The target is a STAS/SEC14 domain-containing protein from Polyangium.

Target sequence: MLPSPSGESHVVTRDPDLLIGHFIGHISVDDMQRILDIQRNFSAGKPGIFLLVNVERLENITPEARRLASEGAGERGAGVPILGVALVGARFHARILGAMVVRAARILHGGPPFDVRFFDTDAAALAWIDKLRSAS

Starting minibinder sequence: SEEEEEEEEEEAVRLLEEVAEAIRERLPGISREEFDELVDGFRELVKENLGKPRKYMEALLDAIDAVKKASRRALFSFLISFFASILA

Backbone model:
Amino acid sequence: MLPSPSGESHVVTRDPDLLIGHFIGHISVDDMQRILDIQRNFSAGKPGIFLLVNVERLENITPEARRLASEGAGERGAGVPILGVALVGARFHARILGAMVVRAARILHGGPPFDVRFFDTDAAALAWIDKLRSAS
Amino acid sequence: SEEEEEEEEEEAVRLLEEVAEAIRERLPGISREEFDELVDGFRELVKENLGKPRKYMEALLDAIDAVKKASRRALFSFLISFFASILA
Repeated sequence: MLPSPSGESHVVTRDPDLLIGHFIGHISVDDMQRILDIQRNFSAGKPGIFLLVNVERLENITPEARRLASEGAGERGAGVPILGVALVGARFHARILGAMVVRAARILHGGPPFDVRFFDTDAAALAWIDKLRSAS
Repeated sequence: SEEEEEEEEEEAVRLLEEVAEAIRERLPGISREEFDELVDGFRELVKENLGKPRKYMEALLDAIDAVKKASRRALFSFLISFFASILA
């Protein structure tokens, strides 16, 4: 059993289709590239994946890292479909603003191509993902 | 003070009116029900967090503008970047 990192961003894969990322502190372009590489390798050959993204301790993502993430999620970096995203630990105003943006996306585009939902804990997020997996 | 609280409340009302108009401008096909939901969401945000309500309005409107330009495929990365940036 590998020890859990403390104070550093990390990604844990959970078979068959769950990727758990804890974004901590300042996310550099190198950090983002590493995370995207893990996602790409884990996704290979799968029909889709779920993401749990914990942002409780996130402080910043550099502009270059944000651009890299956009490219990694877009057509050039496309892996498998994202089936759902659980966001964990977002502060109150970020949850409200995020929910409003998701509603606007629904109005403009019929929604994002996947479900997005907010949780206070990893455990609650995992339960929701289990429900999504069961309902499909 | 009582004068400071009154000025904050007046600014909140002005911001709600400004947000409502900006939403109608950006989403002209929006139904009354959808419009009310967005305005109510912003009202709740302002009610719960009076620190910098204009900054939150600007972030929301910028995000809606970005969503209007985005393809459906780009929405995931935009949403992640958006959530990260408003936390900073």

Every structure and binding outcome described here is computed, not measured.

The first candidate makes two substitutions in the binder, L45A and I64E. L45, in helix 2, lies against target H93, I96 and L97, while I64, in helix 3, meets target A104. The pair is predicted to destabilize the complex severely, and the starting design remains the incumbent. No reliable binding arrangement emerges. Trimming one hydrophobic side chain and replacing another with a charged one probably erodes the nonpolar interface, though their effects cannot be separated.

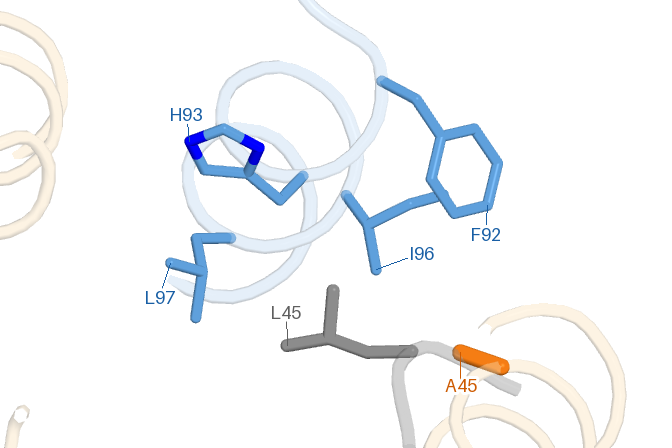
L45A is overlaid on the earlier pose, with the old side chain gray, the new one orange, and target F92, H93, I96 and L97 blue. Throughout, dashed lines are the polar contacts of just the one model drawn; the text goes by what most predictions agree on, which may be fewer bonds.

R73G removes a binder helix 4 side chain that only grazes target A73. The candidate performs about as well as the incumbent in silico and is not kept. The glycine forms a backbone-to-backbone hydrogen bond with target V80, a gain that its low helix propensity may offset.

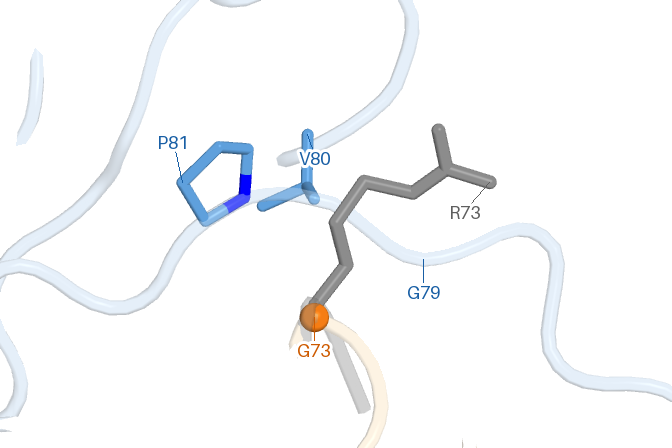
R73G is shown near target G79, V80 and P81, with the old binder overlaid on the new pose.

Next come Y56N and S85L. The binder's tyrosine, in helix 3, rests on target H93 and L97, and its serine, in helix 4, brushes target R66. Predicted binding is essentially unchanged, so the incumbent stays. N56 retains only target L97, and L85 remains marginal. Elsewhere, binder E48 and F76 lose contacts while L75 and F76 find new ones. The tyrosine ring appears dispensable in this setting.

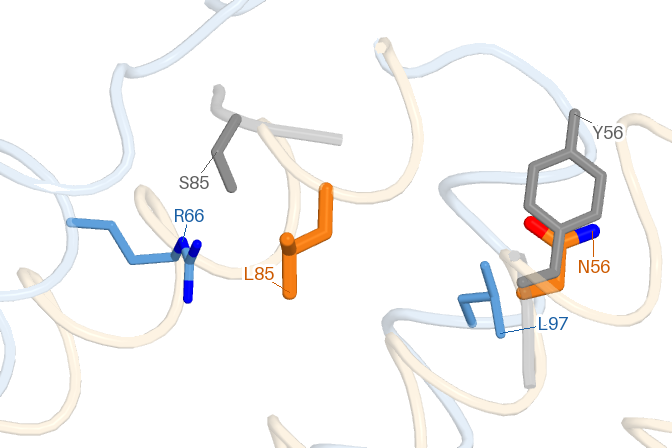
Y56N and S85L appear with target R66 and L97, with the old binder overlaid on the new pose.

F76Q replaces an aromatic residue in binder helix 4 that touches target L51, V85 and F114. This candidate is a far better predicted binder and becomes the incumbent. Q76 hydrogen-bonds to the backbone of target A73 and lies against A73, P113 and F114. Binder R72 and S77 gain hydrogen bonds to the target backbone at P112 and S70, respectively, and binder L75 reaches target P113. The likely explanation is that this region offers exposed backbone groups, which a glutamine amide can satisfy and a phenyl ring cannot.

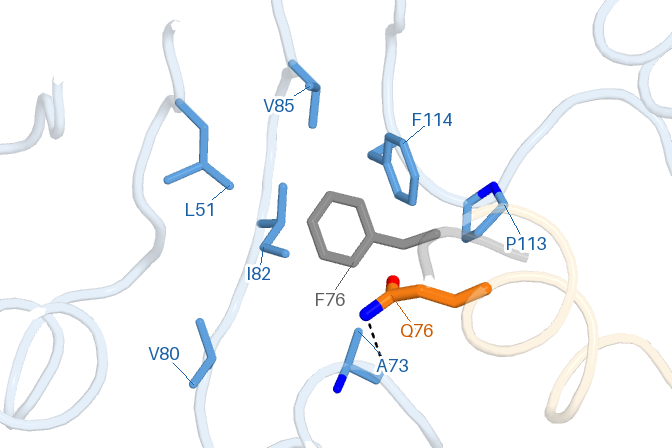
F76Q is shown among target residues including L51, A73, V85, P113 and F114.

With Q76 in place, the next candidate combines E34M and I64T. Binder E34, in helix 2, forms a salt bridge with target R106 and touches I107, while binder I64 now only skims target A104 and L108. The combination underperforms in silico and is dropped. M34 keeps the contact with target I107 but cannot form the salt bridge, and T64 stays peripheral. Losing the charge pair may be costly, as may putting a polar, β-branched threonine in a helix.

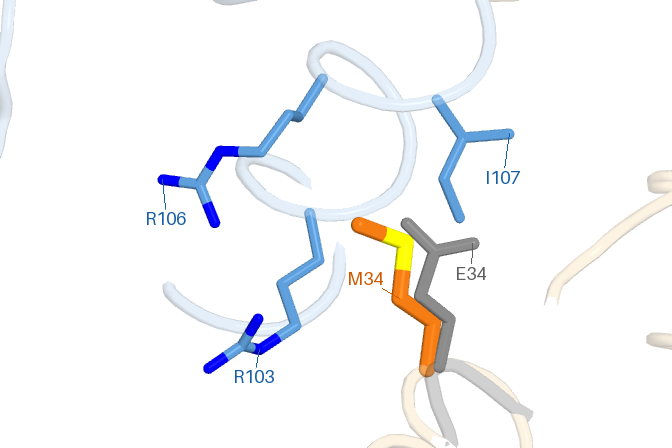
E34M is shown beside target R103, R106 and I107.

V67L and S81E alter binder helices 3 and 4. V67 contacts target A105 and L108 and has a backbone hydrogen bond to H109, whereas S81 hardly reaches target S70. Together they are predicted to stabilize the complex, and both join the incumbent. L67 keeps the hydrogen bond and settles on target A104 and A105, E81 remains marginal, and binder A88 gains target L58, although a few other contacts disappear. Leucine's longer reach may suit the two small alanines, but neither substitution is tested alone.

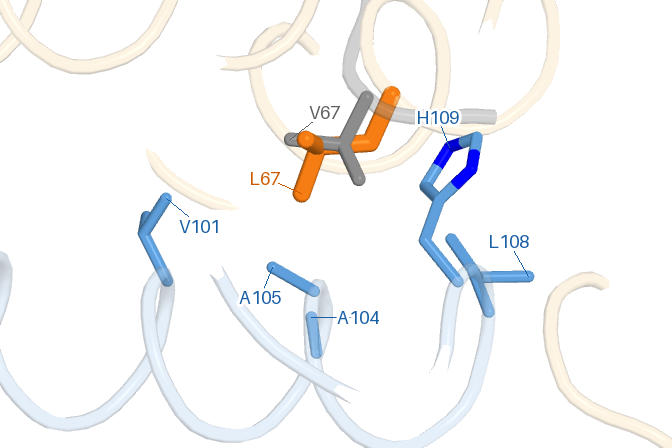
V67L is shown with target V101, A104, A105, L108 and H109.

The following candidate carries L38I and L79H. Binder L38, in helix 2, sits against target M100 and R103, and binder L79, in helix 4, against target P112. It is a poorer predicted binder and is set aside. I38 keeps the same partners, but H79 moves to target G74 and the pose shifts, with binder R72 and S77 each losing a hydrogen bond to the target backbone. A polar ring in place of leucine may unseat this stretch of helix 4.

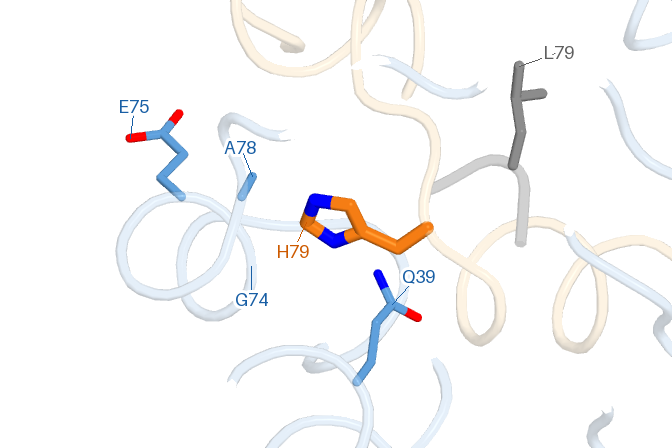
L79H appears with target Q39, G74, E75 and A78, with the old binder overlaid on the new pose.

E34L is paired with I80H. In the incumbent, binder E34 touches target I107, and binder I80, in helix 4, covers target A69, S70 and A73. The pair is predicted to destabilize the complex and is not adopted. L34 still meets target I107, while H80 keeps target A73 but trades A69 and S70 for F114. Histidine may fit these small residues less well than isoleucine, and removing an acid near the target's arginines could also contribute.

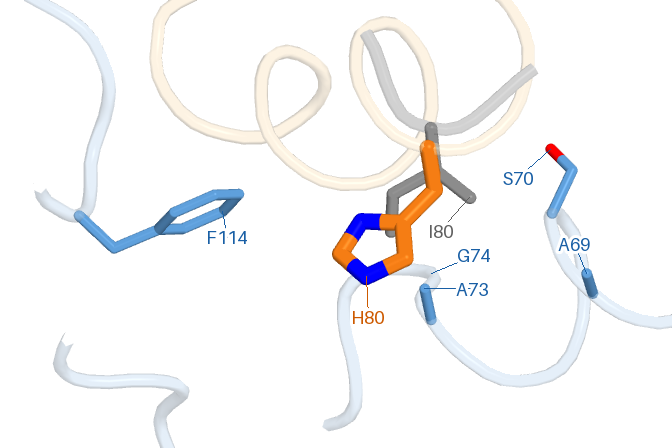
I80H is shown with target A69, S70, A73, G74 and F114.

K68Q and S85P change a binder helix 3 lysine that leans on target L108 and a helix 4 serine that now rests on target R66. The candidate underperforms the incumbent in silico and is discarded. Q68 preserves its contact, but P85 scarcely reaches target R66, and binder L75 loses target P113. Proline is a plausible cause, since it lacks the backbone NH needed for helical hydrogen bonding, though the lysine may matter too.

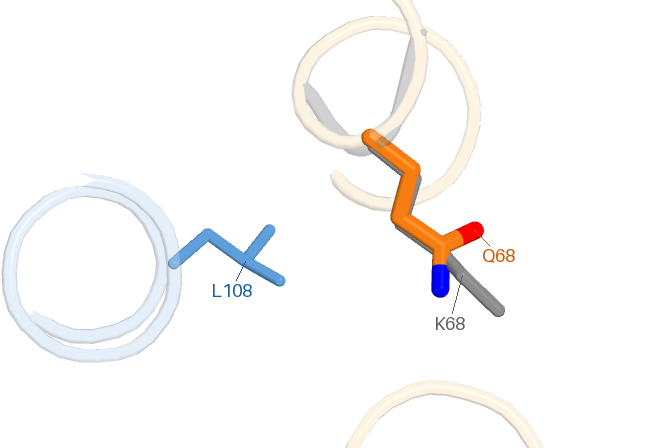
K68Q is shown next to target L108.

E44F and L45P change neighbors in binder helix 2. E44 lightly brushes target F92, and L45 lies across target H93, I96 and L97. The result is a poorer predicted binder, leaving the incumbent in place. Neither new residue holds a consistent target contact, and binder E48 loses target F92. Proline probably both distorts the helix and leaves the hydrophobic patch uncovered. As with L45A, the evidence points to a need for leucine's bulk without isolating it.

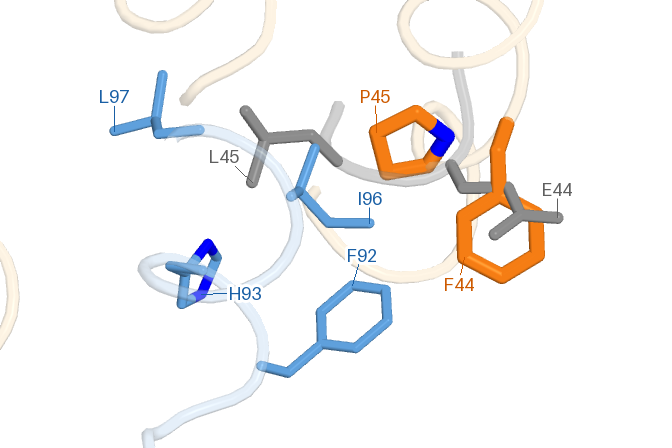
L45P and E44F are shown with target F92, H93, I96 and L97.

Another candidate joins K68V with L87W. Binder K68 touches target L108, and binder L87, at the end of helix 4, touches target V55 and the target's own L87. These substitutions are predicted to destabilize the complex and are left behind. V68 keeps target L108, while W87 adds target L58, I61, A90 and A94 to the old partners. However, binder A88 loses target L58 and N60. The indole may crowd its neighbor out, or valine may weaken helix 3. A wider set of contacts need not improve predicted binding.

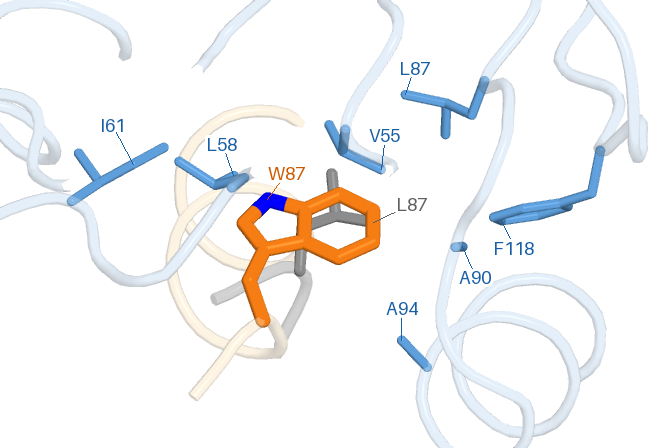
L87W is shown among target V55, L58, I61, L87, A90, A94 and F118.

E37D shortens an acidic side chain in binder helix 2 that forms a salt bridge with target R103. Predicted stability is about the same, and the incumbent stands. D37 still touches the arginine but no longer forms the bridge, which suggests that this particular charge pair contributes little.

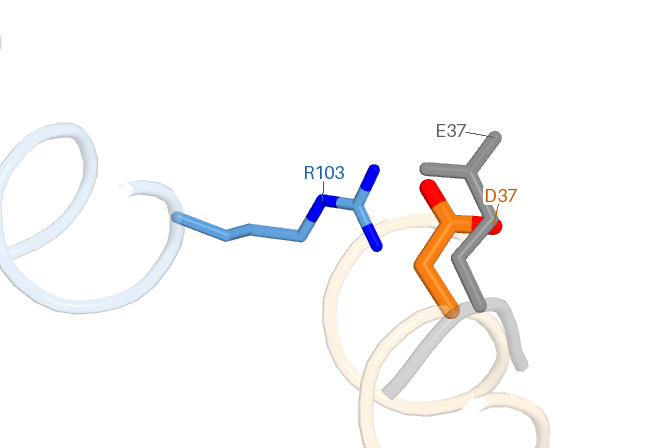
E37D is shown beside target R103.

E48I and L87I place isoleucine at two binder sites, the first facing target F92 from helix 2 and the second facing target V55 and L87. The candidate roughly ties the incumbent in silico and is not retained. I48 keeps target F92, and I87 contacts target V55 and L58. Both sites seem to tolerate a medium-sized aliphatic side chain.

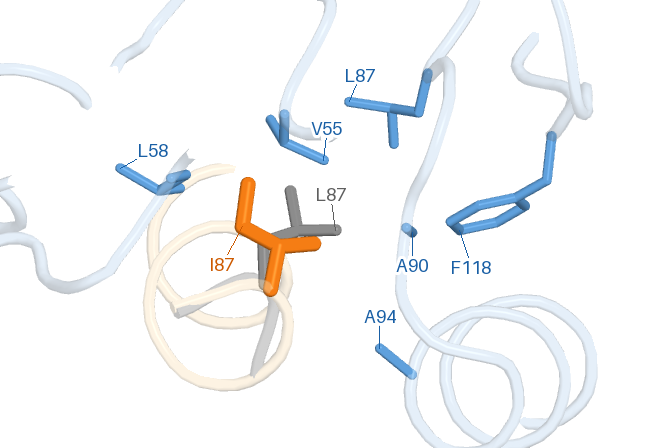
L87I is shown among target V55, L58, L87, A90, A94 and F118.

L87M alone replaces the same binder leucine, which lies against target V55 and L87. It is neither a better nor a poorer predicted binder, so leucine stays. Methionine keeps both partners and extends to target A90, A94 and F118. The cost of ordering its flexible side chain may cancel the added packing.

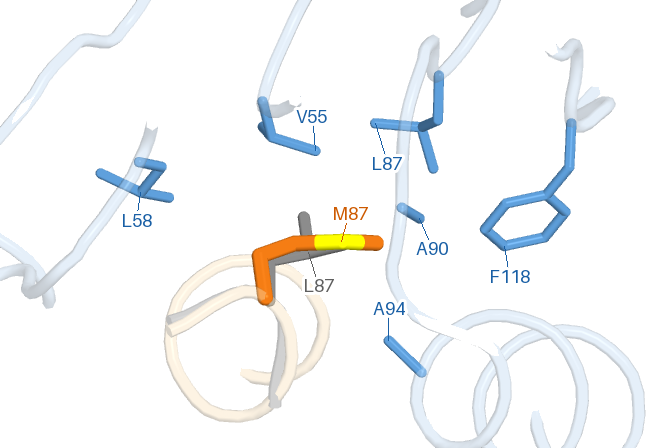
L87M is shown among target V55, L58, L87, A90, A94 and F118.

R73G returns, now in an incumbent whose R73 has no lasting contact with the target. Predicted binding hardly moves, and the substitution is not carried forward. G73 only grazes target E75, consistent with a position that contributes little to the interface.

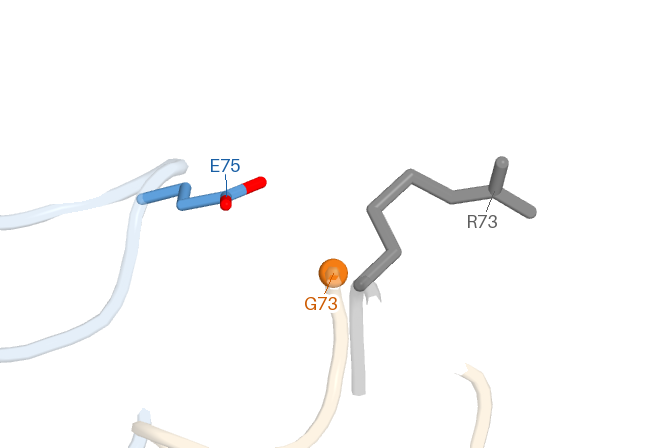
R73G is shown near target E75.

E81R reverses the charge of a binder residue that just reaches target S70. The candidate is level with the incumbent in silico, and E81 remains. Arginine makes fuller contact with the target serine, to no evident benefit. This indifference to charge hints that V67L mattered more than S81E in their shared gain.

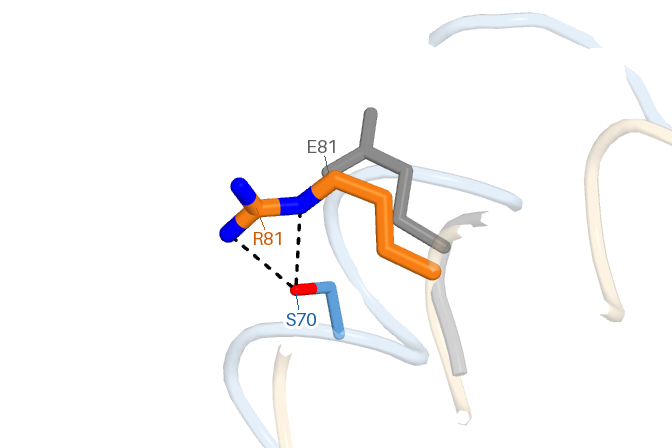
E81R is shown beside target S70.

F42L and L67I exchange hydrophobic residues. Binder F42, in helix 2, touches target M100, while binder L67 covers target A104 and A105 and makes a backbone hydrogen bond to H109. The complex is predicted to be about as stable as before, so neither is kept. L42 retains target M100, and I67 keeps the hydrogen bond but shifts to target L108. Binder A70 and Q76 gain hydrogen bonds to target H109 and E75, respectively, which may compensate for the lost alanine contacts.

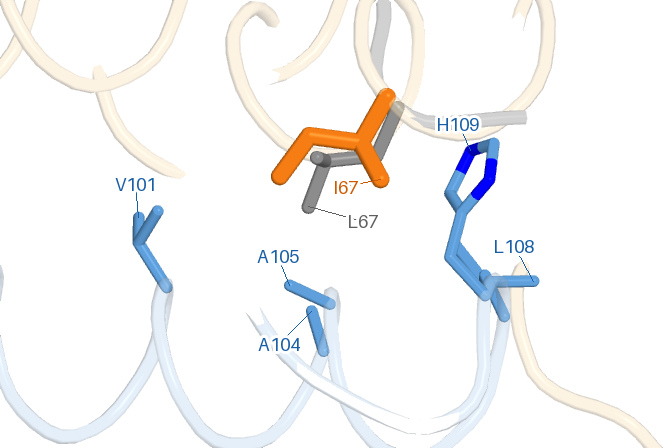
L67I is shown with target V101, A104, A105, L108 and H109.

E34D comes with A70I. Binder E34 rests on target I107, and binder A70, in the loop before helix 4, skims target H109. The candidate outperforms the incumbent in silico and replaces it. D34 keeps target I107 and adds packing and a salt bridge with R103, while I70 remains marginal. Binder L45 and L75 gain target M100 and A105, respectively, and binder I86 loses target L97. Unlike methionine or leucine, aspartate preserves the negative charge, and its shorter side chain may position that charge better. A contribution from A70I cannot be excluded.

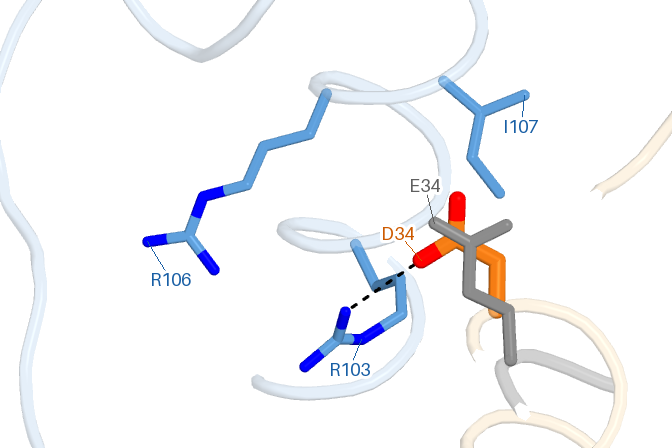
E34D is shown with target R103, R106 and I107.

The best design overall carries E34D, V67L, A70I, F76Q and S81E, and is a far better predicted binder than the starting design.

Final sequence: SEEEEEEEEEEAVRLLEEVAEAIRERLPGISREDFDELVDGFRELVKENLGKPRKYMEALLDAIDALKKISRRALQSFLIEFFASILA

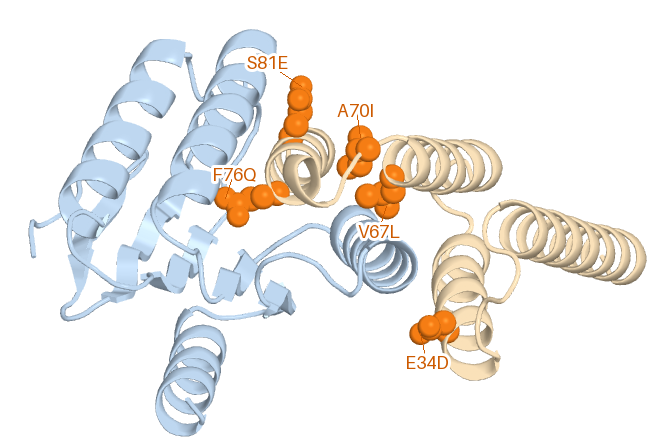
The final complex shows the target in pale blue and the binder in pale orange, with side chains that differ from the start as orange spheres.

For this target, the predictions favor a broad hydrophobic interface with a few well-placed polar groups. Binder L38, L45, L60, L67 and F82 supply nonpolar side chains along the target helix from H93 to L108. Binder F83 reaches target L87, V102, V116 and F118, with a medium-sized aliphatic residue at binder position 87 alongside. Aliphatic residues also appear to suit binder positions 79 and 80, against target P112 and the patch around target A69.

The clearest single preference is for glutamine over phenylalanine at binder position 76, where it joins R72 and S77 in hydrogen bonding to the target backbone. Paired substitutions also suggest a short acid at binder position 34, near target R103, whereas binder positions 37, 73 and 81 tolerate the changes tried. With the caution that each comes from a paired change, the predictions disfavor shrinking binder L45, removing the acid at 34, polar residues at 64, replacing K68, histidine at 79 or 80, tryptophan at 87, and proline within the contacting helices.